Q: The target is a toxin from Gammaproteobacteria, or possibly one domain of it: MSEYRLSEAAEQDLRDMYEFGFREFGELQADQFYNKLFDRIELMIDSPMLGKAADEIYPGLRRFEFTPYVVFYQIKDYGIYVLRLLRQSQIVKARHFETSLESDS

The starting binder is a nanobody: QVQLQESGGGLVQAGGSLRLSCAASGRTYLILVMGWFRQAPGKEREFVAAVLWIIGITYYADSVKGRFTISRDNAKNTVFLQMNSLKPEDTAVYYCAGLRDADYYTNAEDYDYWGKGTQVTVSS

Predicted complex (target, then binder):
């Protein structure tokens, strides 16, 4: 396993996260938070089982915490597929992931 | 391992336009920032523009704001620099560069991957 891929929804979630952080805390903090997230994604590529199963939400879904967010992903033959980045306080339902799924599971 | 290759340079009259391209290949998911730098004869490389590779947020040096536009393609394997209202002062070798971190994107010494450069010459 050597790479990650992002759904279109996850890319938008990342943009929203960055723009929120930039507006509230400034560019330096937004950049640092963005870097730390991708450091964690790189760790998850190497050790995808470090996250937790989230099958109760959608079969095959996994998650890891990155406060104040949760990153939802699936394990794939190439590495990980990141479906969403959602706030920890958010009520999460299966519909949040249905349009983000790769067809080749 | 990432490879970067610039194209689109050339000779243009002042006030003209050029569009530079930079094709990225290899492990491009390692890149968080794509940047353009330029180097005139006898000068240090200077920052021109950068884009956060994945989310498309852009930054510019003051000397090019309003004239240059950095962008990326949908497949995230090519970055562009649209250069309008060119001046003789824009004459330089333009370099595409890739950076694994999102901070310090204006500092050439921190970039991890570099193209070979493409010459832009603006005649008066």
């Amino acid at each position: 396993m050597s790479e990650y891929r992002l759904s279109e929804a996850a890319e938008q979630d990342l943009r929203d996260m960055y723009e929120f952080g930039f507006r509230e805390f400034g560019e330096l903090q937004a950049d640092q938070f963005y870097n730390k997230l991708f450091d964690r994604i790189e760790l998850m590529i190497d050790s995808p089982m470090l996250g937790k199963a989230a099958d109760e939400i959608y079969p095959g879904l996994r998650r890891f915490e990155f406060t104040p967010y949760v990153v939802f992903y699936q394990i794939k033959d190439y590495g990980i597929y990141v479906l969403r980045l959602l706030r920890q306080s958010q009520i999460v339902k299966a519909r949040h992931f249905e349009t983000s799924l790769e067809s080749d599971s | 391992q990432v490879q970067l290759q610039e194209s689109g340079g050339g000779l243009v009259q002042a006030g003209g336009s050029l569009r530079l391209s930079c094709a990225a290949s290899g492990r491009t998911y390692l890149i968080l920032v794509m940047g353009w730098f330029r180097q005139a004869p006898g000068k240090e490389r200077e920052f021109v523009a950068a884009v956060l590779w994945i989310i498309g947020i852009t930054y510019y040096a003051d000397s090019v704001k309003g004239r240059f536009t950095i962008s990326r393609d949908n497949a995230k394997n090519t970055v562009f620099l649209q250069m309008n209202s060119l001046k003789p002062e824009d004459t330089a070798v333009y370099y595409c560069a890739g950076l694994r971190d999102a901070d310090y994107y204006t500092n050439a010494e921190d970039y991890d991957y570099w193209g070979k450069g493409t010459q832009v010459t603006v005649s008066s």

Where do they meet?

A: Every structure and outcome here is computed, and none comes from a binding experiment. The site is mostly helical, including target L14, R15, Y18, Y34, N35 and F38, with an adjoining strand carrying Y4 and L6. The nanobody's CDR1 reaches the strand, CDR2 lies against hydrophobic side chains, and CDR3 meets polar ones. Numbering is sequential along each chain and follows no antibody scheme.

Q: What does Y29E do to the binder?

A: In CDR1, Y29 rests against target E3 and Y4, hydrogen bonds to the backbone of S2, and bonds to Y4 through its own backbone. The candidate underperforms in silico. It has no reliable placement on the target, perhaps because glutamate gives up the ring's packing and brings negative charge near target E3. The starting design remains the parent sequence, on which new candidates are built.

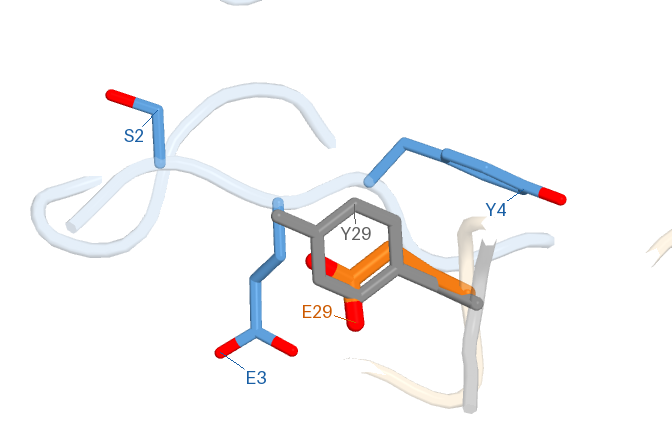
Y29E beside target S2, E3 and Y4, with the old side chain gray, the new one orange and target residues blue. In every panel, a dashed line is a polar contact in that particular model; only those that persist from model to model count as bonds in the text.

Q: What about L52M, in CDR2?

A: L52 touches target Y18. Predicted affinity rises, and this becomes the parent sequence. Methionine keeps that contact and adds target Y34, although a salt bridge between framework K76 and target E11 disappears. The longer, flexible side chain probably fits against both rings more easily.

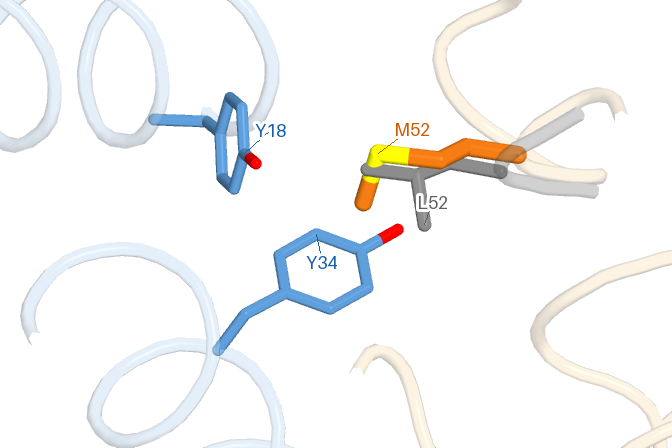
L52M with target Y18 and Y34.

Q: And D101N together with A102V?

A: In CDR3, D101 only grazes target N35, while A102 touches target Y34 and hydrogen bonds to N35 through its backbone. The candidate is a far better predicted binder, so both substitutions are carried forward. N101 still grazes N35, and V102 adds target D31 to alanine's contacts. Extra packing may help, as may removing a negative charge near an acidic surface, but their contributions cannot be separated.

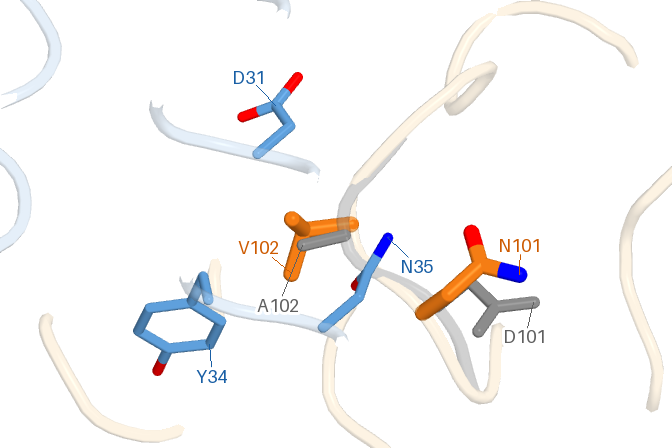
D101N and A102V with target D31, Y34 and N35.

Q: How does L32N fare?

A: L32, in CDR1, lies against target Y34 and F38. The substitution is predicted to weaken binding and is dropped. Asparagine merely brushes those rings and target Y4. Binder R100 gains a salt bridge to target D39, and binder N101 settles against target N35, but these apparently cannot replace the hydrophobic packing.

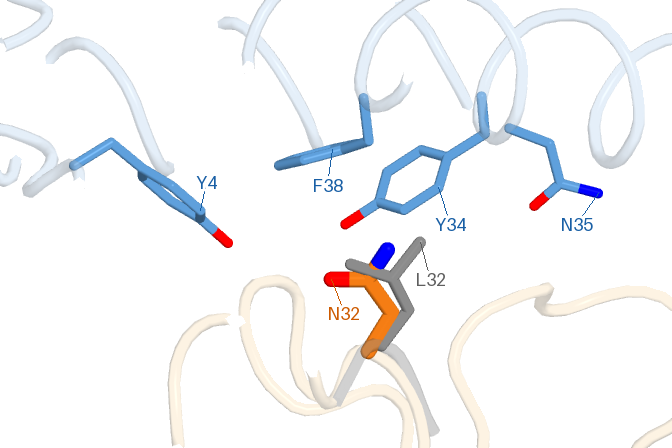
L32N with target Y4, Y34, N35 and F38.

Q: What about L32P at the same position?

A: The parent sequence still has leucine against target Y34 and F38. Predicted affinity falls sharply, and no dependable binding arrangement emerges. Proline probably loses leucine's reach toward the rings and may also distort the loop's backbone.

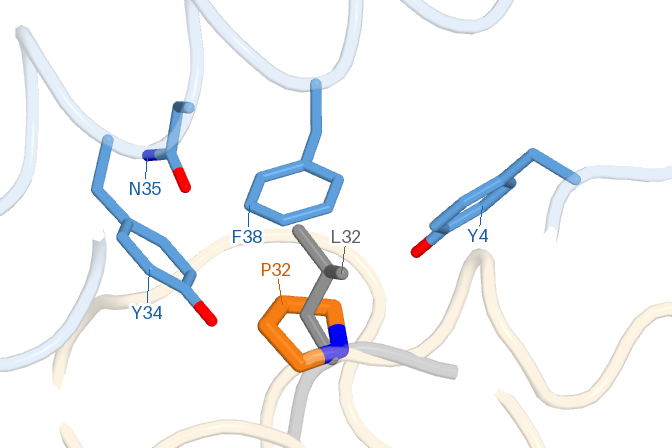
L32P with target Y4, Y34, N35 and F38.

Q: What happens with I54T?

A: I54, in CDR2, nestles among target Y4, L6, E11 and F38. This candidate is a poorer predicted binder. Threonine keeps only L6, though binder N101 gains contact with target N35. A smaller, polar side chain seems to fill this largely hydrophobic patch less well.

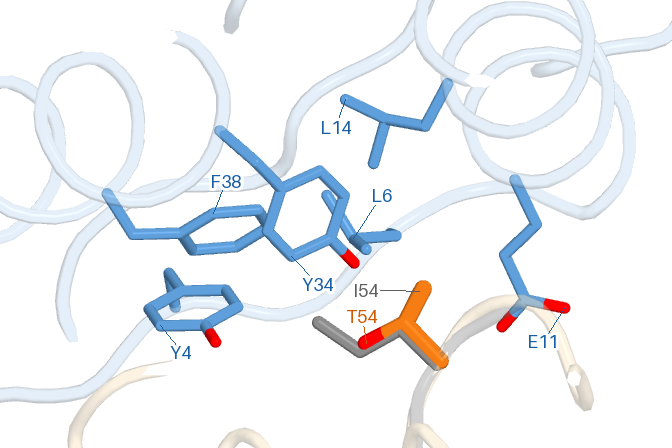
I54T amid target Y4, L6, E11, L14, Y34 and F38.

Q: And the CDR2 pair I55W and Y59M?

A: I55 contacts target L14, R15, Y18 and Y34, and its backbone hydrogen bonds to R15. Binder Y59 hydrogen bonds to target Y18. The pair is predicted to be very harmful, leaving the nanobody's placement uncertain. Tryptophan may be too bulky, and methionine lacks tyrosine's hydroxyl; either or both could be responsible.

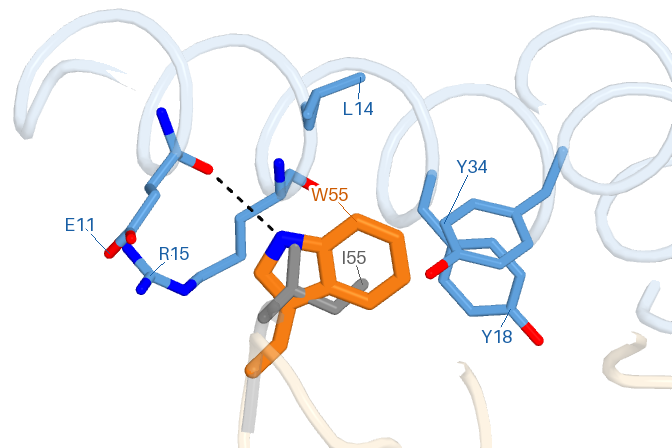
I55W with target E11, L14, R15, Y18 and Y34.

Q: What does R100K do?

A: R100, in CDR3, forms a salt bridge with target E42. Predicted affinity is about unchanged, and the parent sequence keeps arginine. Lysine makes no consistent target contact, which suggests that this salt bridge contributes little, though the positive charge both residues share could still matter.

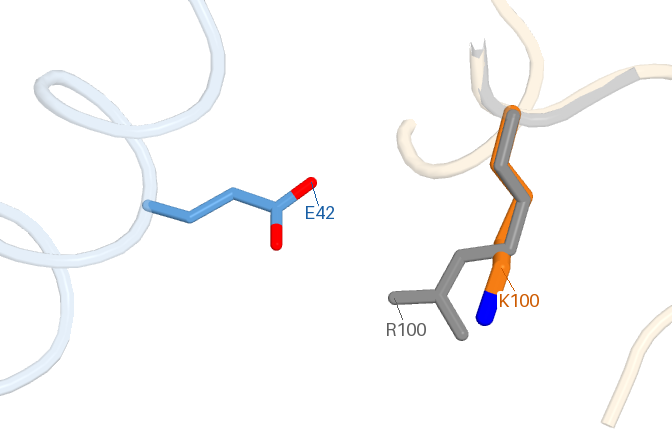
R100K with target E42.

Q: How about M52L?

A: M52 spans target Y18 and Y34. Restoring leucine is predicted to weaken binding, so methionine stays. Leucine reaches only Y18; elsewhere, binder D103 loses target D31 while binder N101 gains target N35. This supports the inference that reaching both rings matters, even with the altered CDR3.

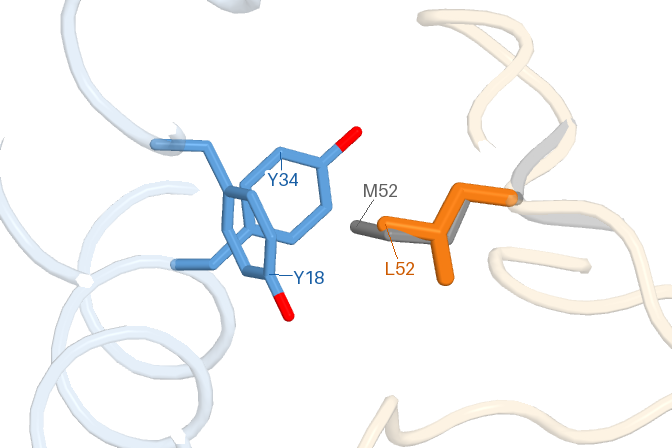
M52L with target Y18 and Y34.

Q: What comes of I54F?

A: Isoleucine here touches target Y4, L6, E11 and F38. The candidate underperforms in silico by a wide margin. Phenylalanine retains all but E11, yet in CDR3, D103 loses contact with target D31 and Y105 loses its hydrogen bond to target E27. The larger ring may nudge the nanobody out of register. Taken with threonine, it suggests that size and shape count alongside hydrophobicity.

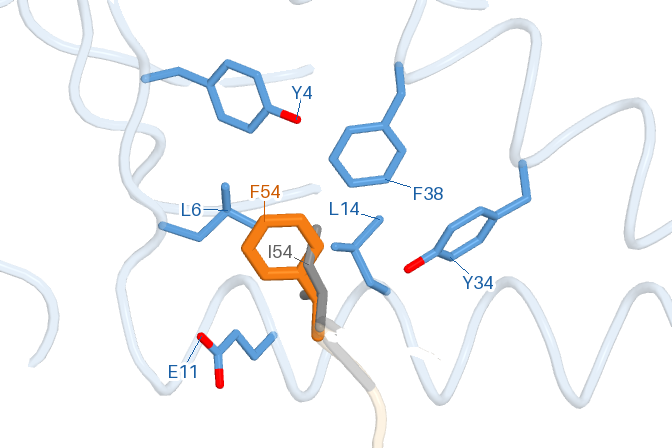
I54F amid target Y4, L6, E11, L14, Y34 and F38.

Q: And N101Q?

A: N101 has only glancing contact with target N35. The substitution is predicted to be harmless but offers no gain, and it is not kept. Glutamine skims N35 in the same way, while binder I54 loses contact with target Y4. Either amide seems acceptable at this lightly engaged position.

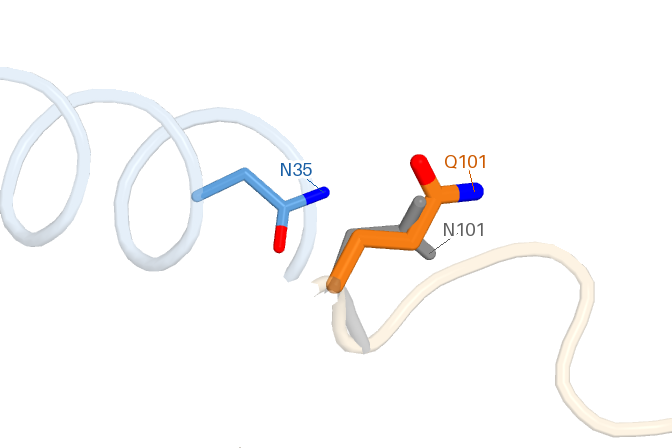
N101Q with target N35.

Q: What is the effect of M52G?

A: Methionine lies against target Y18 and Y34. With glycine, predicted affinity drops steeply. The position has no stable contact left, and the nanobody docks differently, plausibly because removing the side chain leaves a gap beside those rings.

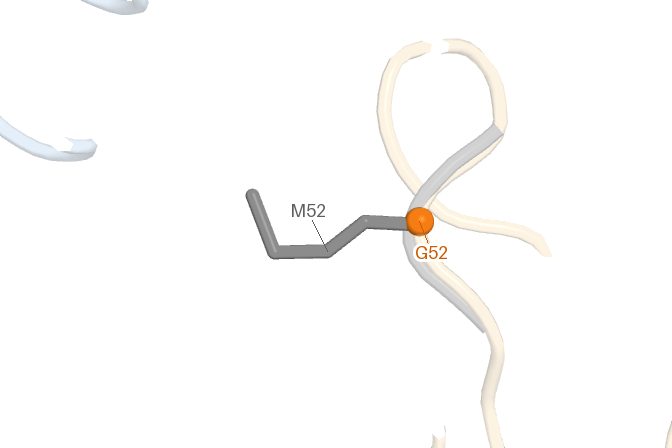
M52G, with the old binder laid onto the new pose.

Q: What about its neighbor, with W53V?

A: W53 has no persistent contact with the target. The candidate outperforms the parent sequence in silico and replaces it. Valine has no persistent contact either. Elsewhere, binder R27 gains target M1 and binder N101 gains target N35, while binder Y105 loses its hydrogen bond to target E27. The contacts do not clearly explain the gain, though a smaller residue might let CDR2 settle differently.

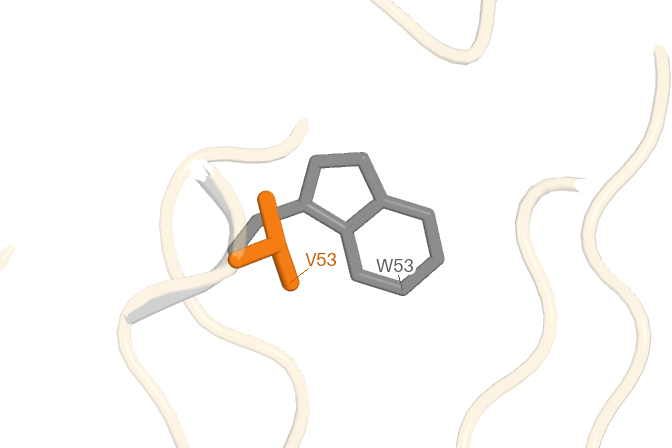
W53V in close-up, with no target residue near enough to be drawn.

Q: How do G56P and N101Y fare together?

A: G56, in CDR2, just brushes target R15, and N101 now rests on target N35. The pair is predicted to be harmful and is dropped. Proline still brushes R15, while tyrosine keeps N35 and adds packing and a hydrogen bond with target D39. However, binder I54 loses target L6, and hydrogen bonds vanish from binder I55 to target R15 and from binder D103 to target N35. Either substitution may disturb its neighbors enough to outweigh the new contacts.

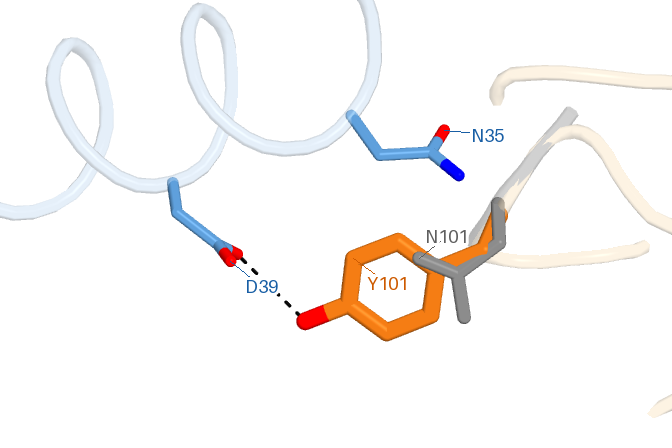
N101Y with target N35 and D39.

Q: And N101L with V102P?

A: N101 touches target N35, while V102 contacts target D31 and Y34 and hydrogen bonds to N35 through its backbone. This is a much poorer predicted binder. The nanobody sits differently, with both new residues touching only target D31. Proline lacks a backbone NH and restricts the loop, which could explain the lost bond, but leucine may contribute too.

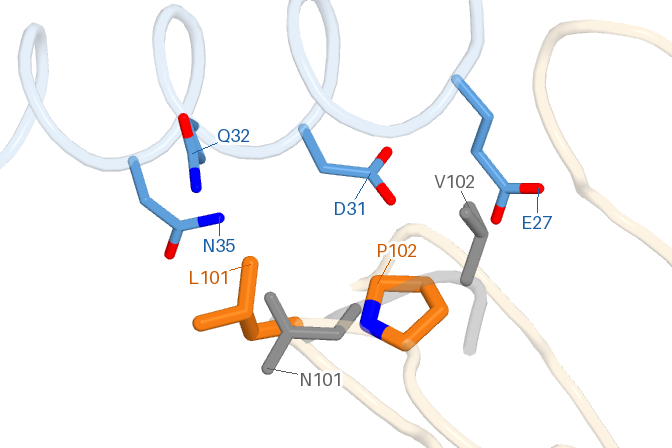
N101L and V102P with target E27, D31, Q32 and N35, the old binder laid onto the new pose.

Q: What about M52Y with I57D?

A: M52 contacts target Y18 and Y34, and I57, also in CDR2, leans on Y18. The pair is predicted to weaken binding greatly, and no trustworthy complex emerges. Tyrosine might crowd the target's rings, while aspartate replaces a hydrophobic contact with a charge. Neither can be singled out.

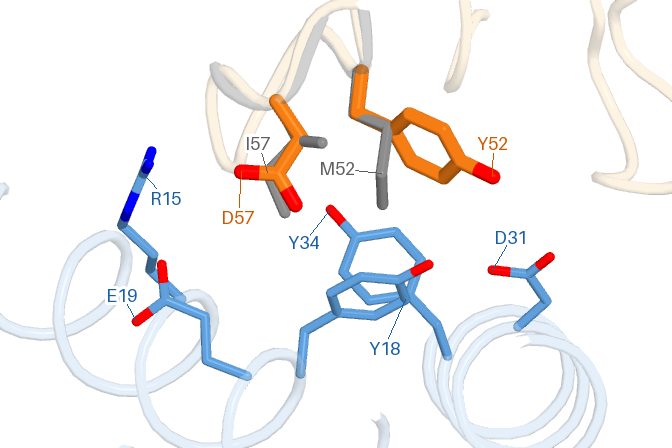
M52Y and I57D with target R15, Y18, E19, D31 and Y34, the variant laid onto the earlier design's pose.

Q: Which design is best overall?

A: The one carrying L52M, W53V, D101N and A102V: QVQLQESGGGLVQAGGSLRLSCAASGRTYLILVMGWFRQAPGKEREFVAAVMVIIGITYYADSVKGRFTISRDNAKNTVFLQMNSLKPEDTAVYYCAGLRNVDYYTNAEDYDYWGKGTQVTVSS

It is a far better predicted binder than the starting design, and its interface is modelled with confidence.

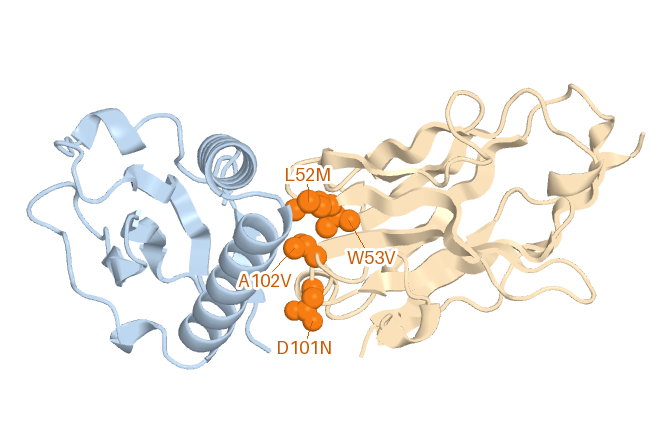
The whole final complex, with the target pale blue, the binder pale orange and side chains that differ from the start as orange spheres.

Q: So what does this target want from a binder?

A: The predictions favor well-fitted hydrophobic side chains against its aromatic surface. In CDR1, that means Y29 along the target's strand and L32 against target Y34 and F38. In CDR2, it means flexible M52 spanning target Y18 and Y34, and medium-sized, branched I54 against target L6 and F38. Binder I55 and I57 also cover target Y18, though they are only ever replaced in paired substitutions. Valine is preferred to tryptophan at 53, despite making no steady contact.

In CDR3, the predictions favor a neutral amide at 101 together with valine at 102, with V102 and D103 hydrogen bonding to target N35. The salt bridge from binder R100 appears dispensable.

They disfavor glutamate at 29, asparagine or proline at 32, shorter side chains at 52, and a small polar or bulky aromatic residue at 54. Pairs that put proline or a large ring into CDR2 or CDR3 also fare poorly, even when they add contacts.